Reshaping a minibinder against a Penicillium DUF6314 protein

The starting design was a 79-residue minibinder set against a DUF6314 domain-containing protein from Penicillium. All structures and outcomes here were computed, and none was measured.

Target: MAASYPTPATLLKFLSGPTWSLTRNLRSTNKNEINGQLLGTATFTNLVASDEEQDWLYTESGQFPTSSALPPALAGMASATWSKKYIWRLNNAPSELSAWFVKVGSSSNEADYLFHKFDFQSDANISINSAEQYAAPVPILPEGIPSDQTRVLQARGDHLCINDMYRTSYAFRFHRDTNELLSWSSLHVVRGPAKSQEITNHYIPQ

Starting design: NKKLIIKKEVFLNGDTIIITVYVEGGKLIIHIRFDDGEQMIITIPLDDDSLDPDDILAYLALVIRIIAEFRSFRRRRRR

Predicted structure:
Amino acid sequence: MAASYPTPATLLKFLSGPTWSLTRNLRSTNKNEINGQLLGTATFTNLVASDEEQDWLYTESGQFPTSSALPPALAGMASATWSKKYIWRLNNAPSELSAWFVKVGSSSNEADYLFHKFDFQSDANISINSAEQYAAPVPILPEGIPSDQTRVLQARGDHLCINDMYRTSYAFRFHRDTNELLSWSSLHVVRGPAKSQEITNHYIPQ
Amino acid sequence: NKKLIIKKEVFLNGDTIIITVYVEGGKLIIHIRFDDGEQMIITIPLDDDSLDPDDILAYLALVIRIIAEFRSFRRRRRR
């Protein structure tokens, strides 16, 4: 019964199928107010694999928000875009999913250093002092599908290089019968001495 | 390909960030690296004219202000 969730390899296949519409919101942890929103798209592109690991280039991008009145010398801002890249890496023995920062300036999109490993919340839900107290938002329920025909798998991204900051949590919504990935979300927690910020991402297929 | 390159360390909203600015393929590229390792790239298409240094600095200042205003890219670290 507990083994009905997709494997990490199957999850990556579902992630790489569509272009994802991305909605990113920034909120203060002390209030439910949104301080900013970005809209964009995200894709997973399979990279060259080796016998031991397979890399997927995660790319997100969108239109960079601009102020209205721009001097003519800065007209290029009206067409400015933003982008971010990570590598999601699947190791085959043992099967493990991880996220990596991409090497700056690399034309081959090479992994640089580890961002975090995925700790899926199936049976060994170890509460580590990192992001244990924060869960990613519930992924958007597609129209026409009752919530009880779906299920949500959670994962945490432990990041040991960040002092007292909690890092990343994920939630993946699957159809119970087909195991198709319907939507997903993430949470990034930024902690400071006086303020806390939460960055949420919602992904739905285009 | 690569043209003028500016690389500087900037303190923004309690974060130390590394900003690299270069021109490649007719585009102005502003690469931002946060102190936790996160990266972001802003791409600004250029008309076939090269920008003088004052225009490049103006683009950079505007990008930094917008990033700080949206906060979705800011890392914590308050004093």

The binder's fourth strand paired with the target's backbone at T81 and S83. Its helix lay across target L74, M77, F64 and P65, and its arginine-rich tail reached toward target Q197. A script chose the changes, always building on the best design so far.

The first variant changed L to H at position 12, which had no steady target contact, and S to L at position 72, which rested against target R24. It was predicted to bind less strongly. No reliable pose emerged, leaving the cause unclear.

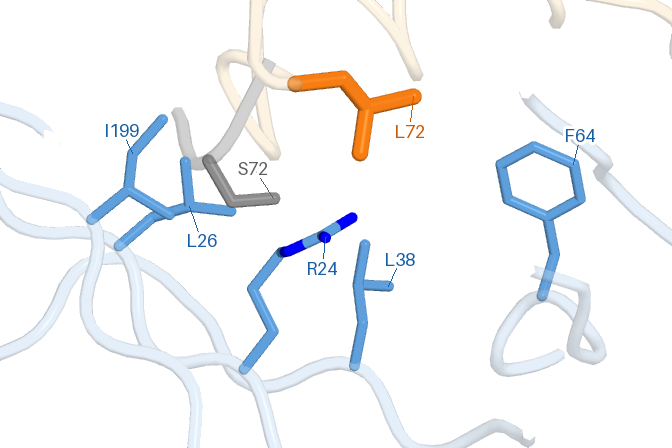
S to L at position 72 near target R24 and L26, with the old side chain gray, the new one orange and target residues blue. The close-ups each come from a single predicted structure, whose polar contacts are dashed; a bond that most other predictions lack is treated as absent in the text.

Next came Y to K at position 59, where the tyrosine lay on target L74, G76 and M77 and hydrogen-bonded to nearby backbone. As a result, predicted affinity decreased. The pose became uncertain, perhaps because a flexible, charged chain covers this greasy patch poorly.

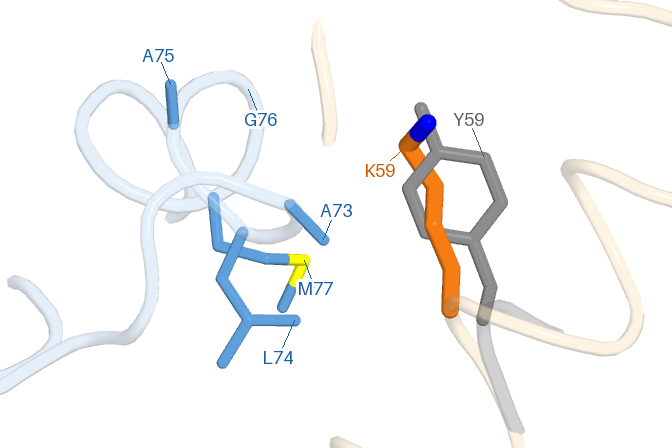
Y to K at position 59, with target L74, G76 and M77.

Another variant changed E to D at position 38, a salt-bridge partner of target K84, and I to Y at position 66, which touched target F64 and P65. Here was the deal: it was predicted to bind better, and both changes stayed. In a shifted pose, D38 kept the bridge, hydrogen-bonded to target Y86 and touched F101, while Y66 retained the isoleucine's partners. The shorter acid may have fitted better, though neither change was tested alone.

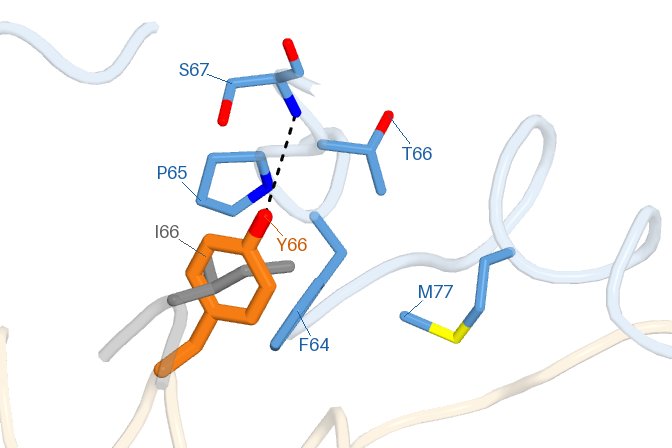
I to Y at position 66, with target F64 and P65.

D to E at position 36 came with Q to K at position 39. The aspartate had grazed target F101, and the glutamine had hydrogen-bonded to the backbone of target V102. The predicted outcome was a loss of affinity. E36 grazed target Y113, and K39 touched V102 and bonded to K103's backbone, which does not clearly explain the loss.

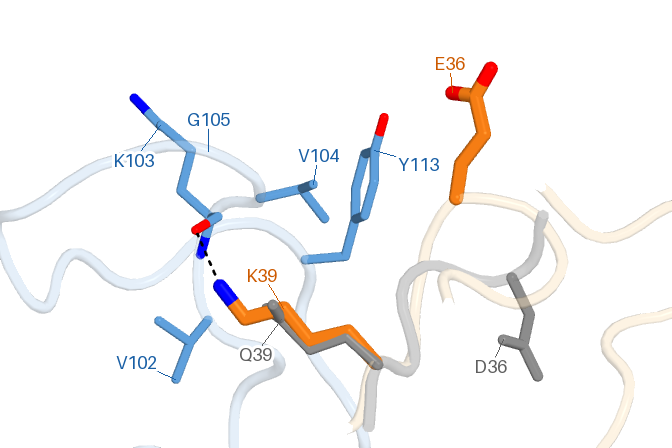
Q to K at position 39 and D to E at position 36, with target V102, K103 and Y113.

Then came D to K at position 38 and Q to D at position 39, replacing the partners of target K84 and V102. This variant was predicted to bind far less strongly. It had no dependable pose. Repulsion between the new lysine and target K84 is a plausible contributor.

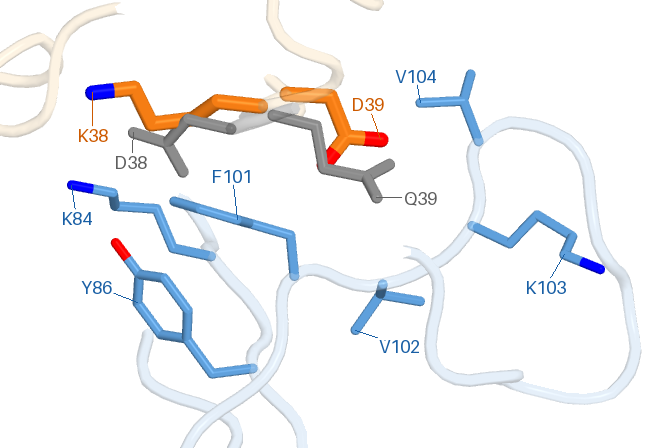
D to K at position 38 and Q to D at position 39, with target K84, Y86 and V102.

A to Y at position 58 enlarged a residue that sat against target L74. With this change, predicted affinity fell. The tyrosine found no steady partner, the pose moved, and binder Y59 lost target G76. The ring may have been too bulky there.

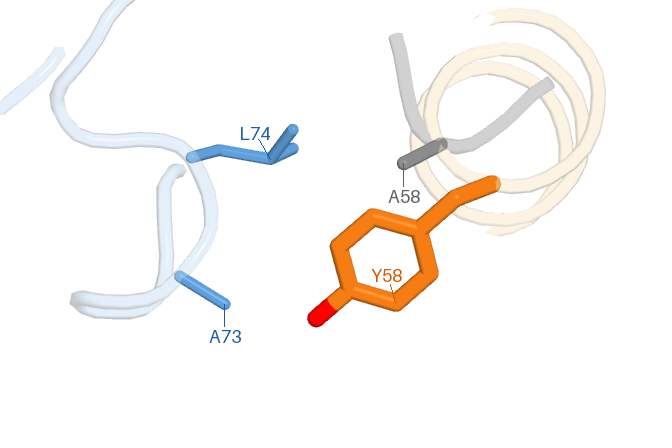
A to Y at position 58, with target A73 and L74.

The next variant changed I to T at position 41, S to E at position 72 and R to F at position 75. I41 had paired with target S83 through its backbone, while S72 had brushed target Y166 and I199, and R75 target C161. The upshot was better predicted binding, and all three were kept. The pose shifted, T41 preserved the pairing, E72 made only glancing contacts, and F75 settled against target Y86 and F115. That aromatic packing may have helped.

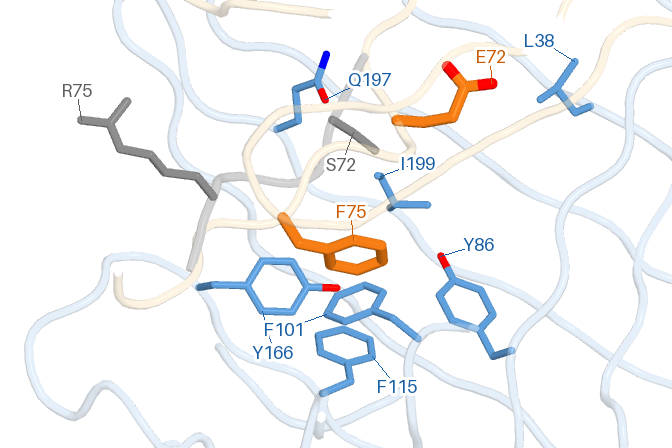
R to F at position 75 and S to E at position 72, with target Y86, F115 and I199 and the old binder overlaid on the new pose.

E to F at position 69 replaced a residue that by then had no steady target contact. The prediction was a gain of affinity, and the change was carried forward. With another shift in pose, F69 nestled against target L26, I34, G36, Q37 and L38, and its backbone hydrogen-bonded to R24. The ring likely covered a largely nonpolar patch that the acid had left unused.

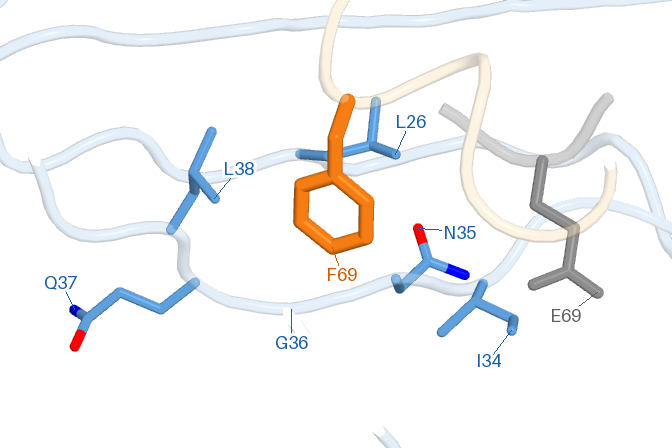
E to F at position 69, with target L26, I34 and L38 and the old binder overlaid on the new pose.

Y to H at position 66 was paired with E to W at position 72. Y66 had touched target I34, F64 and P65, and E72 now formed a salt bridge with target R24, close to the like charge of E60. The variant was expected to bind about as strongly and was not adopted. H66 kept those partners, while W72 lay on target Y86, H188 and I199, perhaps offsetting the lost bridge.

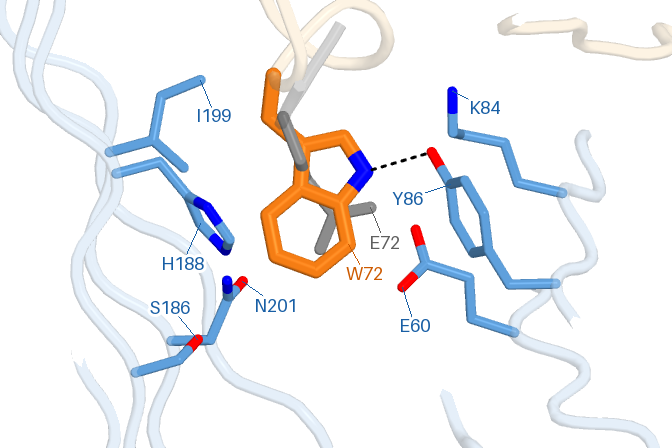
E to W at position 72, with target E60, Y86, H188 and I199.

F to L at position 69 and F to D at position 70 removed neighboring rings, one on the target's L26 and I34 patch, the other on its L38, F64, P65 and W82. Predicted affinity dropped sharply as a result. The pose shifted and neither replacement held a steady contact. An acid would be expected to suit position 70's oily surroundings poorly.

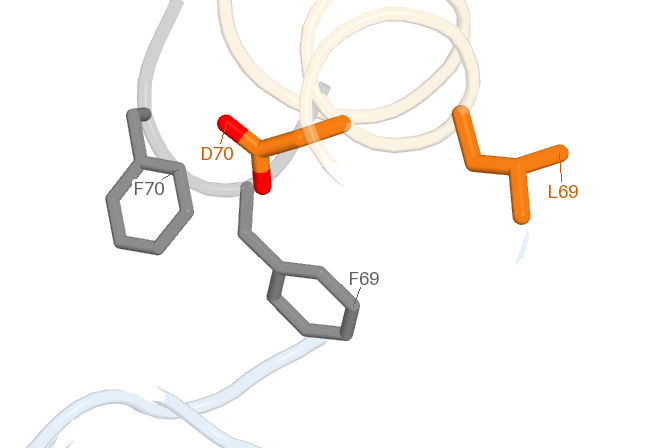
F to L at position 69 and F to D at position 70, with the old binder overlaid on the new pose and no target residue near enough to draw.

F to Q at position 69 and E to V at position 72 again replaced the ring on that patch and the acid facing target R24. This time, modelled binding stayed about the same, and neither was kept. Q69 touched target L26 and hydrogen-bonded to I34's backbone, while V72 touched H188. A polar bond may have substituted for some packing, so the ring was apparently not essential.

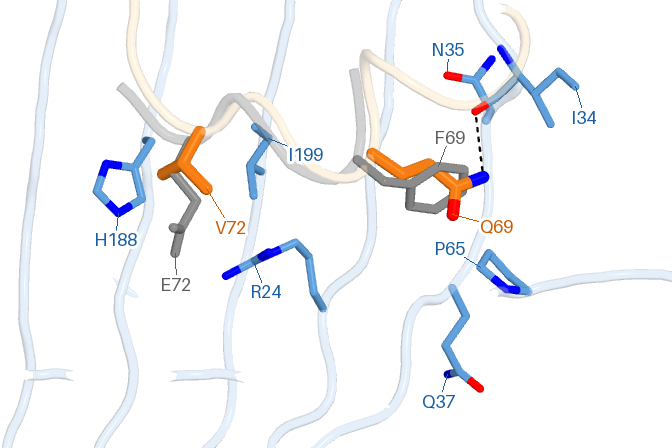
F to Q at position 69 and E to V at position 72, with target R24, I34 and H188.

D to A at position 38 came with R to K at position 74. D38 had bonded to target K84 and Y86, and R74 to target Q197 while touching V190. A loss of affinity was predicted. In a different pose, A38 merely touched target K84, and K74 made a backbone hydrogen bond with target K195. Losing either residue's original bonds could have mattered.

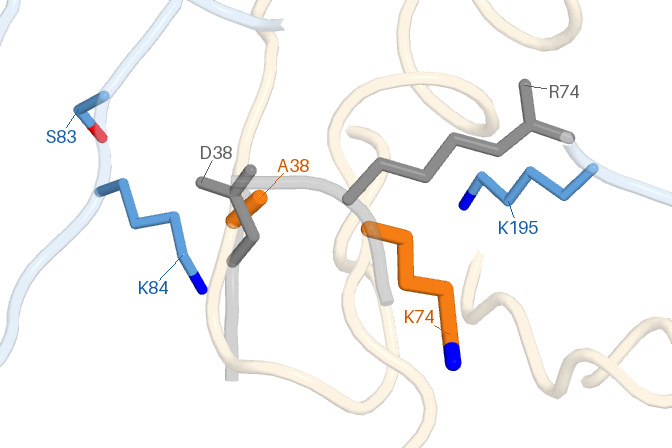
R to K at position 74 and D to A at position 38, with target K84 and K195 and the old binder overlaid on the new pose.

Y to H at position 59, on target L74, G76 and M77, was combined with E to H at position 72, opposite target R24. The variant was predicted to bind about as strongly and was set aside. H59 still covered target L74 and M77, suggesting that a smaller ring sufficed. H72 hydrogen-bonded to target R24 and H188.

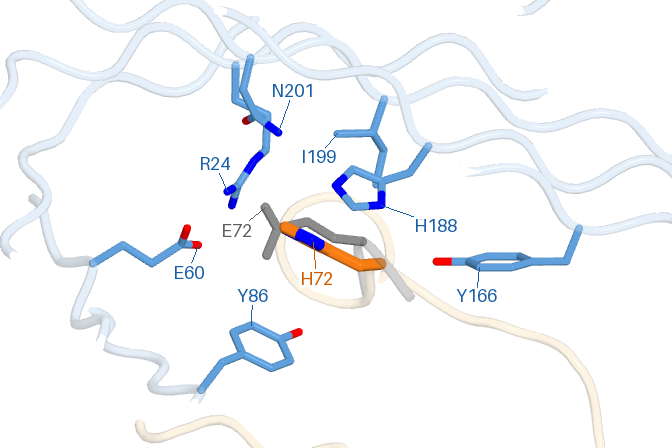
E to H at position 72, with target R24, E60 and H188.

Then came M to L at position 40, which touched target K84, and L to F at position 62, which touched target F64 and M77. Predicted affinity increased as a result, and both were retained. L40 kept the same partner, while F62 added target T66, L70 and L74. Fuller coverage of this hydrophobic surface is a plausible reason, though the pair was not separated.

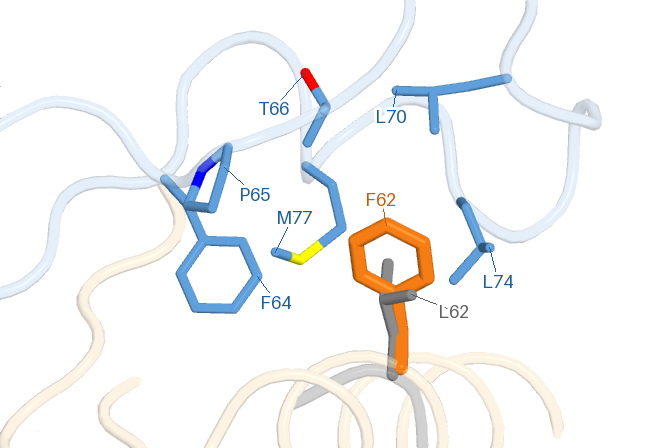
L to F at position 62, with target F64, T66, L70, L74 and M77.

F to M at position 62 replaced that ring, and R to M at position 65 replaced a residue resting on target I34. The model had this one binding about the same, so the best design so far stood. M65 only skimmed I34, but M62 kept all the ring's partners except F64, suggesting that nonpolar reach mattered more than aromaticity.

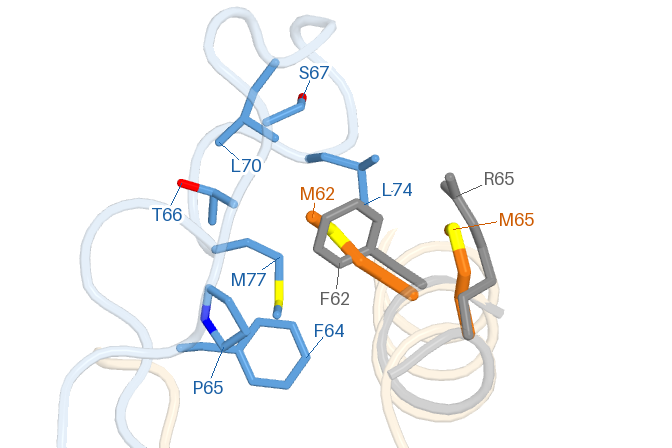
F to M at position 62 and R to M at position 65, with target F64, L70, L74 and M77.

L to F at position 40, beside target K84, accompanied F to I at position 70, which lay against target L38, F64, W82 and K84. The predicted outcome was a large loss of affinity. F40 still touched K84, but I70 no longer packed against L38 or K84. Isoleucine may have underfilled the site, although crowding by F40 could also have contributed.

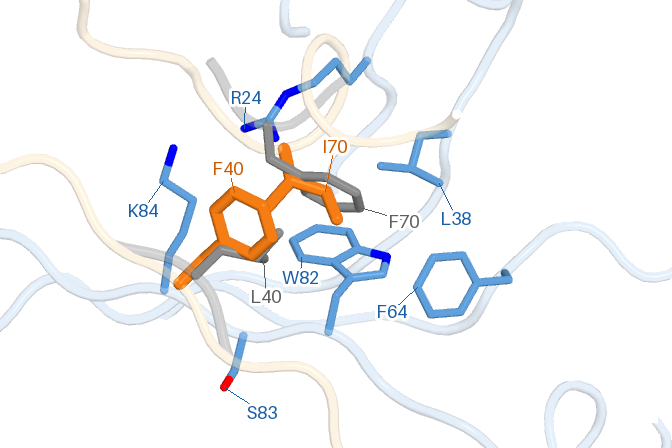
F to I at position 70 and L to F at position 40, with target L38, F64, W82 and K84.

Another variant changed G to A at position 37, F to Y at position 73 and F to A at position 75. G37 had grazed target F101 and Y113, F73 had lain among target Y86, F115, H116 and H188, and F75 had touched target F101 and F115. It was expected to bind about as strongly and was not kept. Both alanines touched F101, and Y73 added F101 and a hydrogen bond to target Y170, possibly compensating for the missing ring.

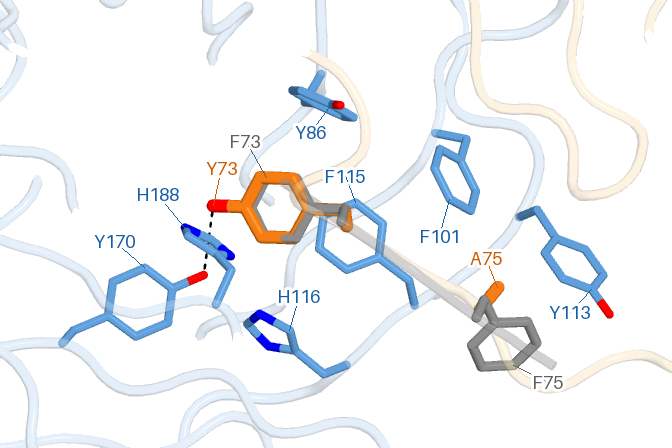
F to Y at position 73 and F to A at position 75, with target F101, F115 and Y170.

The overall best was the variant that introduced L40 and F62, which also carried D38, T41, Y66, F69, E72 and F75. It was predicted to bind far better than the start, with a confidently modelled interface.

Final design: NKKLIIKKEVFLNGDTIIITVYVEGGKLIIHIRFDDGDQLTITIPLDDDSLDPDDILAYLAFVIRYIAFFREFRFRRRR

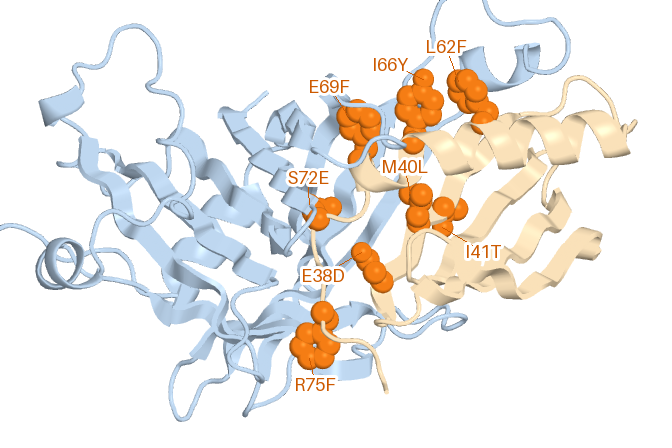
The final complex, with the target pale blue, the binder pale orange and side chains that differ from the start as orange spheres.

Against this target, the predictions favor a strand paired through binder positions 41 and 43, with a short acid at 38 facing target K84 and Y86 and glutamine retained at 39. On the helix, they favor a ring at 59 and 66, a large nonpolar residue at 62, and phenylalanine at 70 against target F64 and W82. Phenylalanine at 69 gave the only predicted gain traceable to a single change, though glutamine was tolerated alongside V72.

In the tail, they favor an aromatic at 73 and arginine at 74, while 72 and 75 appear more forgiving. They argue against tyrosine at 58 and lysine at 59. Removing the acid at 38 or the ring at 70 also looks risky, although those predicted losses always involved a second change.